The target is a DUF1636 domain-containing protein from Acidisoma.

Target sequence: MANDVTPQTNLHICITCGHPDEPRPGLTLHDLVASLMTEDEPFTLRAVKCLARCGEGCSLAVTAPGKWGYLLSRLTPDLAADILTYARAYAAHETGALLPSRRPESLRHNVVVGRIPAMETAP

The starting design is an 85-residue minibinder: GRRLTVTVTVTDLDSGETVTDTRTPTLESGEVEEVMVILFKDKKGKDKAIIIVFDKDGNPYTRTMDLPKDPENTKVEAKVTYDNQ

This is the structural model for those sequences.
Amino acid sequence: MANDVTPQTNLHICITCGHPDEPRPGLTLHDLVASLMTEDEPFTLRAVKCLARCGEGCSLAVTAPGKWGYLLSRLTPDLAADILTYARAYAAHETGALLPSRRPESLRHNVVVGRIPAMETAP
Amino acid sequence: GRRLTVTVTVTDLDSGETVTDTRTPTLESGEVEEVMVILFKDKKGKDKAIIIVFDKDGNPYTRTMDLPKDPENTKVEAKVTYDNQ
């Protein structure tokens, strides 16, 4: 098994937002991010069917052990490259709390809608 | 196992105040892949948490729980057990 070490950082993209008569923008965003990823990304991309922020655009969550995670919303599929840049920066950040000035411009304002405390799972 | 117990405990590390939420959901695929607790402010500015339990297919079970009064410095713990008794 030619393992790269599995990254501890997860990028969750909600794939279920959309209308029956229109493309599903969350799935489109997920697939665009996947198409831009290289094999050396410091995060794992995960598709999820809800991040509890339906109706305000595409949403994603970044999490890693020992770090604050963040829920971002009000996103569109054309932000896929910026989201990839953000996920890489989040993975490299010691606490996960990137200041707005450290994020791509498109992700600086009014997109962080929740935060996810570092969590301990008991056996 | 198709039914499980999910207990989430949020502790304010400054005061020691603890809020616990326990639910017994049934997941569509029957196995938990991830538990996510999201702290947010509702439309009235009140601090809330959403608990999302994902199965392996990304299907969610979602619920809201209250937070300690000052959730600025919190510890979150989750325990999942399968109720196959």

The site consists mostly of strands and their adjoining loops. Target residues Val48 to Ala52 meet binder strands 4 and 5, while the C-terminal stretch, Gly114 to Ala122, makes backbone hydrogen bonds with binder strands 3 and 6. Strand 3 also reaches the target's His12, Arg46, Trp68 and Leu71. All structures and outcomes here come from a model's predictions, and none was measured. Each variant is made from and compared with the reference, the best design so far.

## Position 77

With p.Glu77Thr, computed binding is essentially unchanged. Binder Glu77, on strand 6, sits near the like charge of target Glu120, whereas threonine only brushes target Met119. Removing that apparent repulsion is not enough here, and the starting design remains the reference.

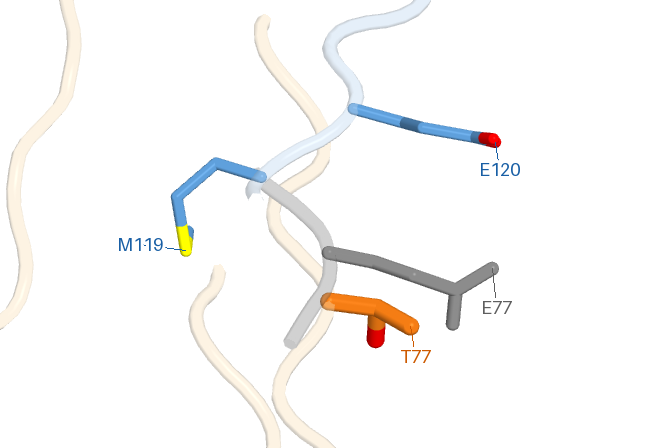
The p.Glu77Thr replacement, with the old side chain gray, the new one orange, and target Met119 and Glu120 blue. The close-ups each come from a single predicted structure, whose polar contacts are dashed; the description keeps to bonds found in a majority of the models.

## Position 60

The replacement p.Pro60Leu is predicted to impair binding. The strand 5 proline rests against target Lys49 and Cys50, but leucine finds no stable contact. Binder Gly58 and Asn59 also lose their hydrogen bonds to Lys49, suggesting that proline's rigid ring helps position this segment.

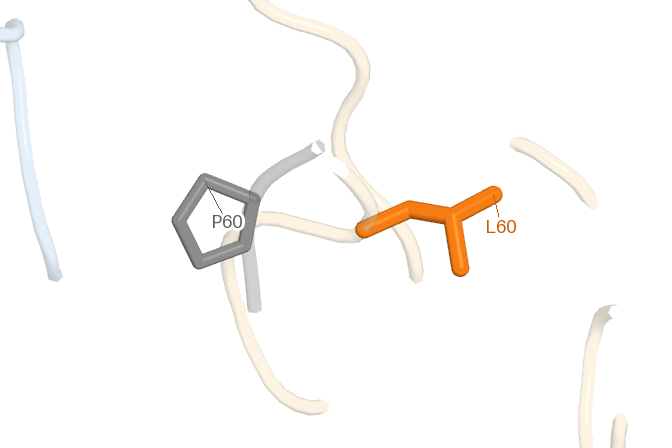
The p.Pro60Leu replacement, with the old binder superposed on the new pose and no target residue near enough to draw.

## Positions 40 and 59

For p.Phe40Leu + p.Asn59Gln, expected affinity stays about level. Either side chain at position 40, on strand 3, only grazes the target around Val113 and Gly114. On strand 5, Gln59 still lies against target Lys49 but lacks asparagine's hydrogen bond, which seems dispensable in this combination.

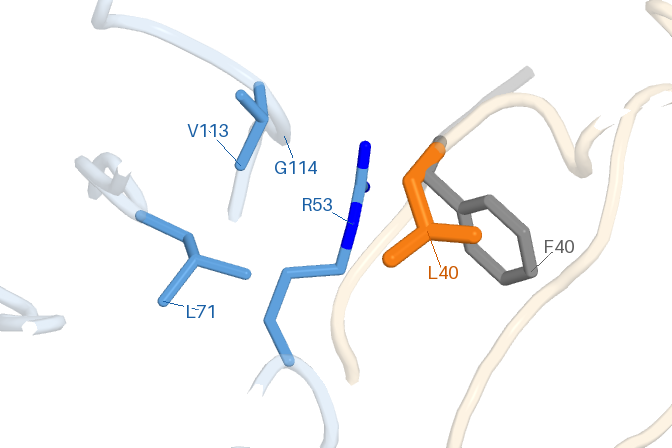
The p.Phe40Leu replacement beside target Arg53, Leu71, Val113 and Gly114.

## Positions 36 and 52

Combining p.Met36Leu + p.Ile52Phe makes no appreciable difference to predicted binding. Binder Met36 reaches from strand 3 to target His12, Leu51, Ala61 and Ile116, and the shorter leucine keeps only His12. On strand 4, Phe52 adds target Cys50 and Ala52 to isoleucine's Leu51 contact, while binder Ile50 loses Ala52. Gains and losses may cancel.

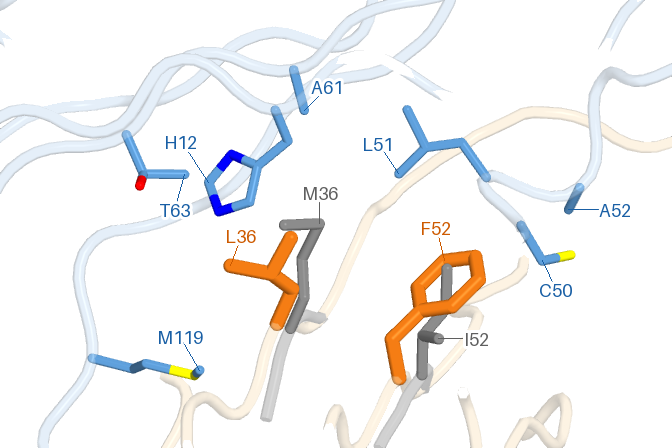
The p.Met36Leu + p.Ile52Phe replacements among target His12, Cys50, Leu51, Ala52 and Ala61.

## Positions 54 and 62

With p.Phe54Ala + p.Thr62Tyr, computed binding goes down sharply. In the reference, binder Phe54 on strand 4 covers target Val48, and Thr62 on strand 5 skims target Cys50. The variant cannot be placed reliably, so lost hydrophobic cover and crowding by tyrosine are only possible explanations.

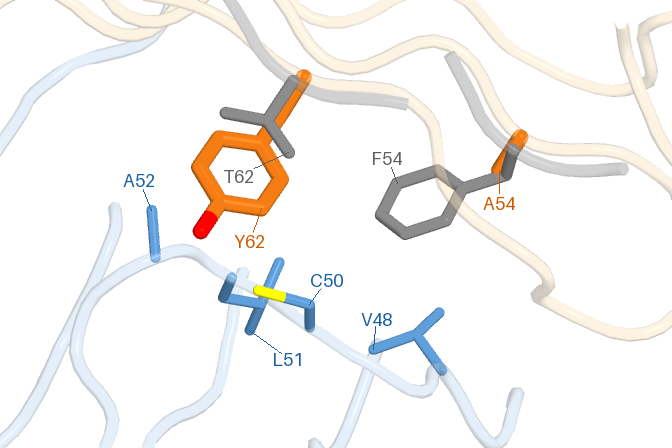
The p.Phe54Ala + p.Thr62Tyr replacements with target Val48, Cys50, Leu51 and Ala52.

## Position 78

Predicted binding holds steady with p.Ala78Glu. This strand 6 residue keeps its backbone hydrogen bond to target Glu120 and adds another to Ala122, along with a hydrogen bond to Thr121 and packing against Met119. The extra contacts bring no evident benefit, and the replacement is not kept.

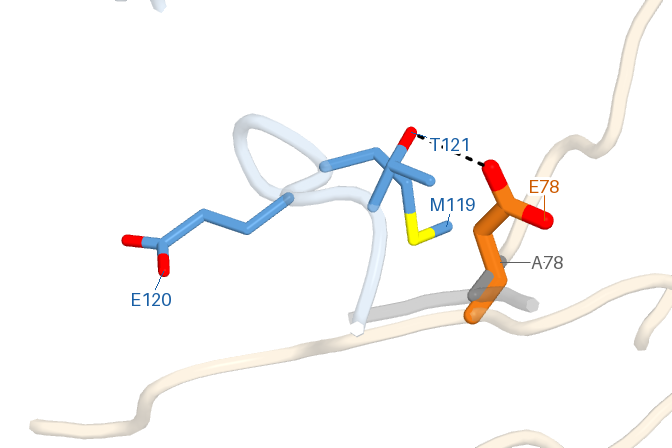
The p.Ala78Glu replacement alongside target Met119, Glu120 and Thr121.

## Positions 38 and 58

The pair p.Ile38Phe + p.Gly58Met is expected to reduce affinity greatly. Binder Ile38 nestles against target Leu71, Gly114 and Ile116, while Gly58 pairs with the backbone of target Lys49. No dependable arrangement emerges for the variant. The ring may be too bulky, or position 58 may need glycine's backbone freedom, but the two cannot be separated.

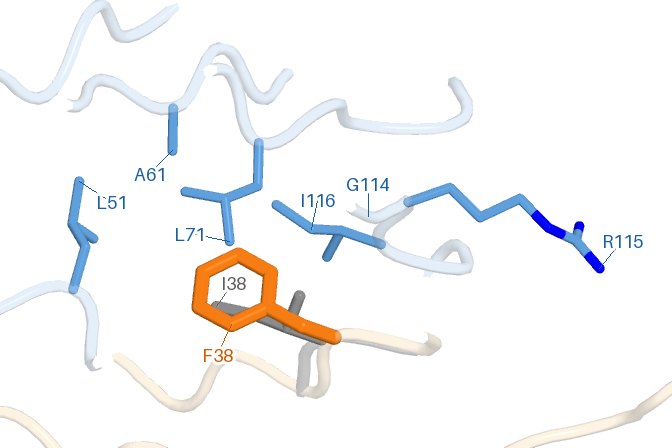
The p.Ile38Phe replacement amid target Leu51, Ala61, Leu71, Gly114, Arg115 and Ile116.

## Position 76

The replacement p.Val76Thr is predicted to improve binding. Similar in shape to valine, threonine on strand 6 retains the packing against target Pro117 and Met119 and the backbone bond to Glu120. It adds hydrogen bonds to the backbone of target Ala118, and binder Glu72 gains a salt bridge to target Arg115. These gains plausibly outweigh packing lost at binder Val37 and Ile50. This variant becomes the reference.

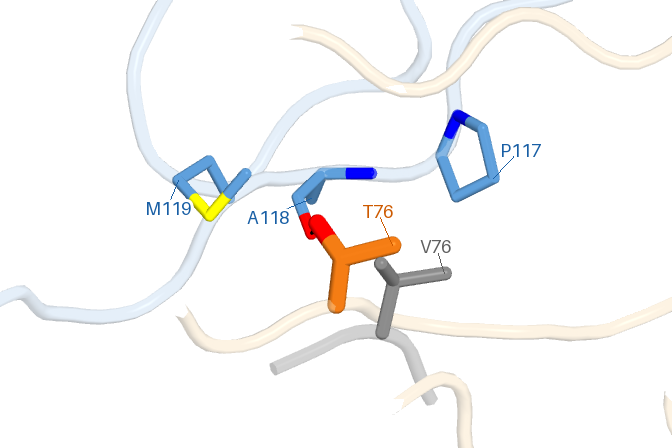
The p.Val76Thr replacement next to target Pro117, Ala118 and Met119.

## Positions 76 and 77

With p.Thr76Ala + p.Glu77Thr, computed binding goes up. Binder Ala76 gives up threonine's side-chain hydrogen bond and its contact with target Pro117, yet still touches Met119 and pairs with the backbone of Ala118 and Glu120. Binder Thr77 removes the like charge near Glu120. The Glu72 salt bridge disappears, while the backbones of binder Pro71 and Ala78 gain bonds to target Arg115 and Glu120, respectively.

The strand may simply sit better. The position 77 replacement was neutral alone, but in a different background, so neither change can take sole credit. Both pass into the new reference.

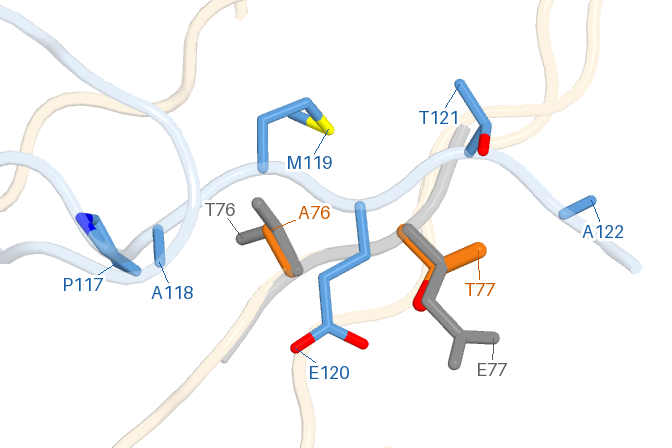
The p.Thr76Ala + p.Glu77Thr replacements along target Pro117 to Ala122.

## Position 74

The change p.Thr74Ser is expected to reduce affinity. Both side chains, on strand 6, make only glancing contact with target Trp68 and Pro117, so local contacts do not explain the result. Further along, binder Ala78 loses its packing against target Met119, perhaps through a small strand shift.

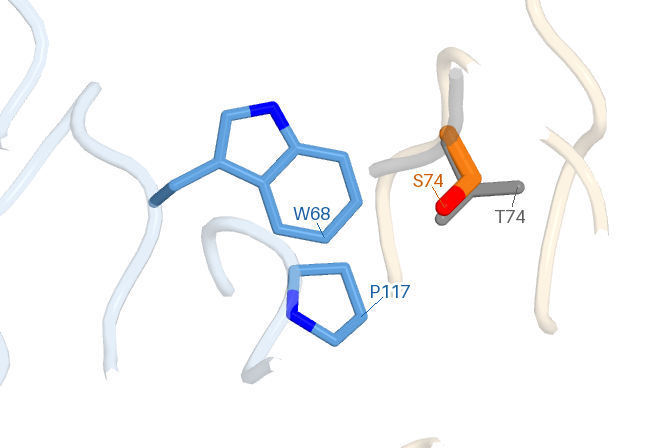
The p.Thr74Ser replacement near target Trp68 and Pro117.

## Positions 50 and 78

Together, p.Ile50Arg + p.Ala78Leu are predicted to impair binding severely. Arg50 on strand 4 meets target Ala52 more fully than isoleucine does, and Leu78 keeps alanine's contacts while adding a backbone bond to target Ala122. However, target Arg115 loses packing from binder Leu39 and a hydrogen bond from the Glu72 backbone. The added bulk or charge may disturb the wider fit.

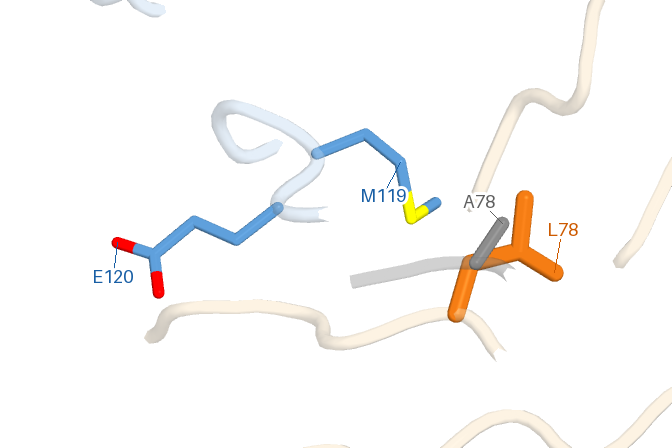
The p.Ala78Leu replacement beside target Met119 and Glu120.

## Position 75

For p.Lys75Arg, computed binding goes down. Lysine on strand 6 hardly reaches target Pro117 and Ala118, whereas arginine lies against Ala118 and forms a salt bridge with Glu120. Binder Ala78 again comes away from target Met119, so the new ion pair may come at the expense of the strand's fit.

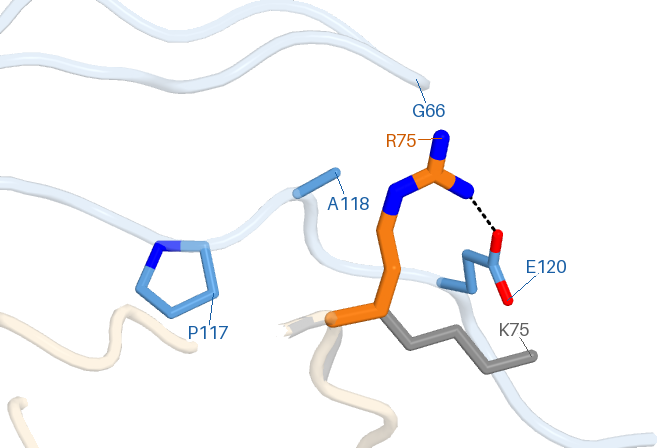
The p.Lys75Arg replacement with target Gly66, Pro117, Ala118 and Glu120.

## Positions 39 and 76

The variant p.Leu39Lys + p.Ala76Phe is expected to reduce affinity substantially. Binder Leu39 on strand 3 fits against target Trp68, Arg115 and Pro117. Lysine keeps the backbone bond to Arg115 but packs only against Pro117, and it places a positive charge beside that arginine. Binder Phe76 gains target Pro117 but loses the backbone bond to Ala118, and binder Pro71 and Glu72 release Arg115. Repulsion and poorer strand pairing could both contribute.

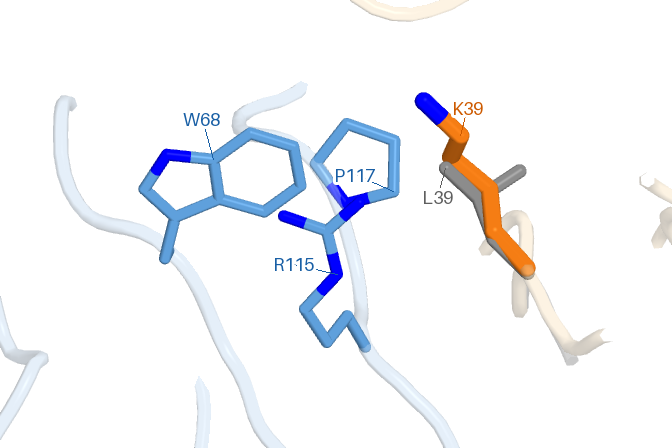
The p.Leu39Lys replacement facing target Trp68, Arg115 and Pro117.

## Positions 74 and 77

With p.Thr74Pro + p.Thr77Arg, computed binding goes down steeply. Both threonines touch the target only lightly, as does the new proline, while Arg77 forms a salt bridge with target Glu120. Meanwhile, binder Ala76 loses its backbone bond to target Ala118, and Leu39 packing and the Pro71 bond to target Arg115 disappear. Proline may distort the strand, though its effect is not isolated.

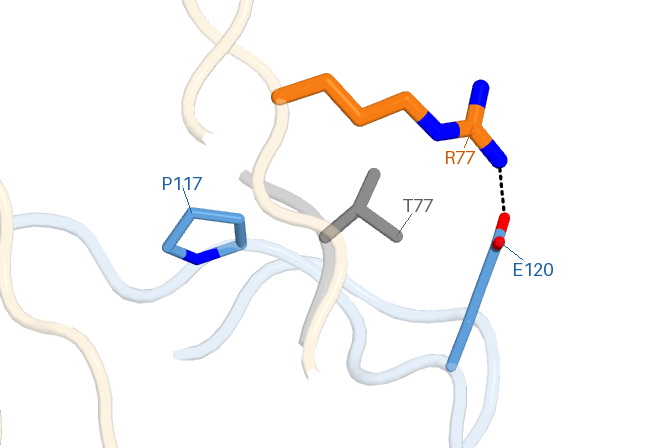
The p.Thr77Arg replacement near target Pro117 and Glu120, with the old binder superposed on the new pose.

## Position 35

On its own, p.Val35Ala is predicted to impair binding markedly. Valine on strand 3 presses against target Met119, which alanine scarcely reaches, and binder Glu72 also loses its bond to target Arg115. The flexible, nonpolar methionine probably benefits from the cover that valine's methyl groups provide.

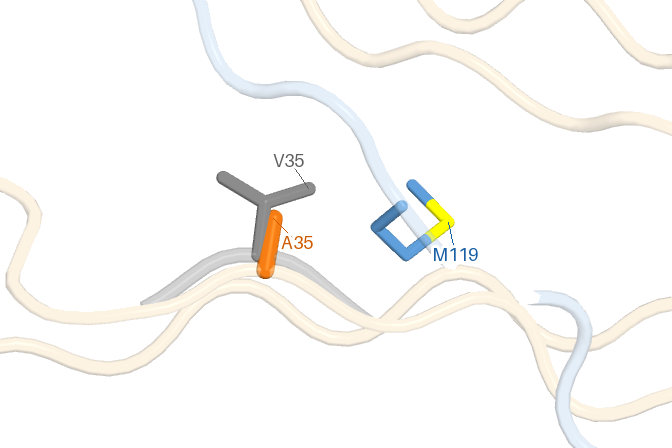
The p.Val35Ala replacement opposite target Met119.

## Position 59

The replacement p.Asn59Glu is expected to reduce affinity considerably. Asparagine lies along target Lys49 and hydrogen-bonds to it, but glutamate makes little contact despite its complementary charge. Binder Gly58 also loses its backbone bond to Lys49. The earlier glutamine variant kept that bond and the packing, so these may matter more than asparagine's own hydrogen bond.

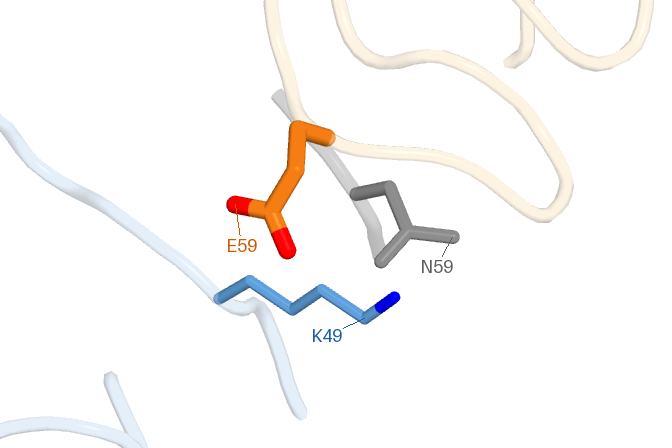
The p.Asn59Glu replacement beside target Lys49.

## Position 60 again

With p.Pro60Lys, computed binding goes down by a wide margin. Lysine retains proline's contact with target Cys50 but loses Lys49. As with leucine here, binder Glu34 stops packing against target His12. Both results suggest a role for proline's shape, and positive charge near Lys49 may add to the cost.

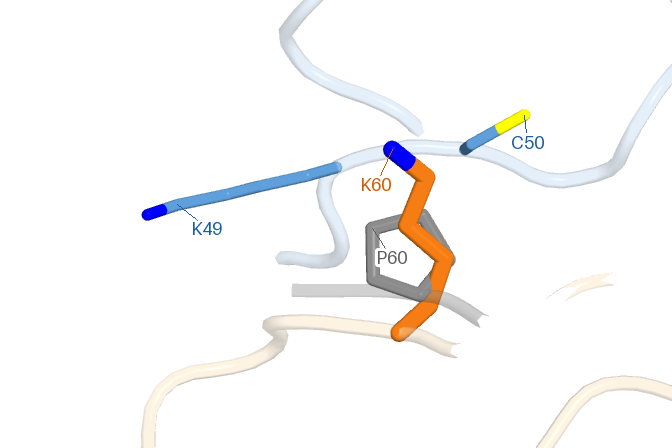
The p.Pro60Lys replacement with target Lys49 and Cys50.

## Position 36

The change p.Met36Ile is predicted to impair binding. In the current reference, methionine spans target His12 and Ile116, whereas the β-branched isoleucine reaches only Ile116. Binder Ala78 also loses its packing against target Met119. The neutral leucine variant kept His12, hinting that this contact matters, although that variant carried a second replacement.

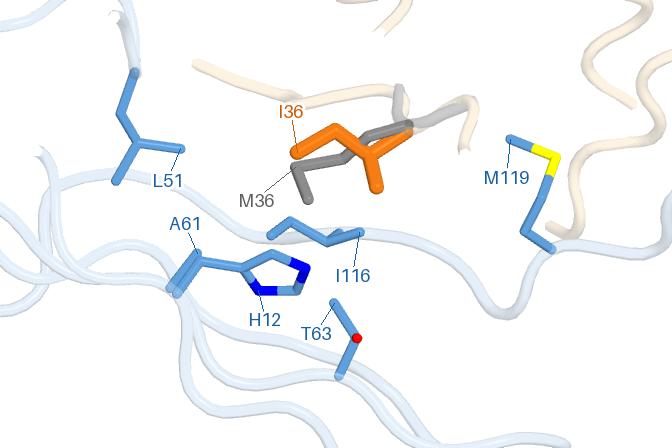
The p.Met36Ile replacement among target His12, Leu51, Ala61, Thr63, Ile116 and Met119.

## The resulting design

The best design overall carries p.Val76Ala + p.Glu77Thr relative to the start, and its predicted binding is far better, with a confidently modelled interface.

Final sequence: GRRLTVTVTVTDLDSGETVTDTRTPTLESGEVEEVMVILFKDKKGKDKAIIIVFDKDGNPYTRTMDLPKDPENTKATAKVTYDNQ

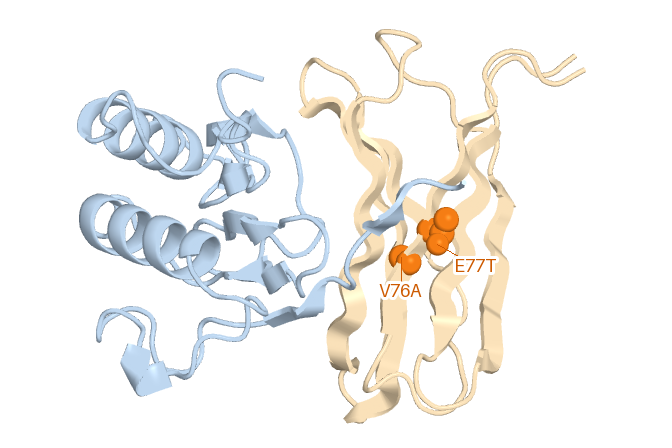
The whole final complex, with the target pale blue, the binder pale orange, and side chains that differ from the start as orange spheres.

## What the target wants

The predictions favor a binder that pairs backbone to backbone with the target's C-terminal stretch: binder Leu39 with target Arg115, Ala76 with Ala118 and Glu120, and Ala78 with Glu120. A small residue at 76 with an uncharged threonine at 77 suits this arrangement best among those tried. Nonpolar side chains on strand 3 supply the packing, with binder Val35 against target Met119, a long Met36 across His12 and Ile116, Ile38 against Leu71 and Ile116, and Leu39 against Trp68 and Pro117.

Around target Lys49, the models favor keeping binder Gly58, a neutral amide at 59 and proline at 60. Hydrophobic binder residues at 52 and 54 cover target Leu51 and Val48, while Glu33 and Glu34, never varied, engage target Arg46 and His12. The evidence for binder positions 38, 39, 52, 54 and 58 comes only from paired replacements.

The predictions argue against shrinking binder Val35, branching at the β carbon of position 36, putting glutamate at 59 or replacing Pro60, and even conservative changes at Thr74 and Lys75 carry a cost. Neither variant with a new salt bridge to target Glu120 improves computed binding, so added contacts appear to count for less than preserving the backbone pairing and the packing around it.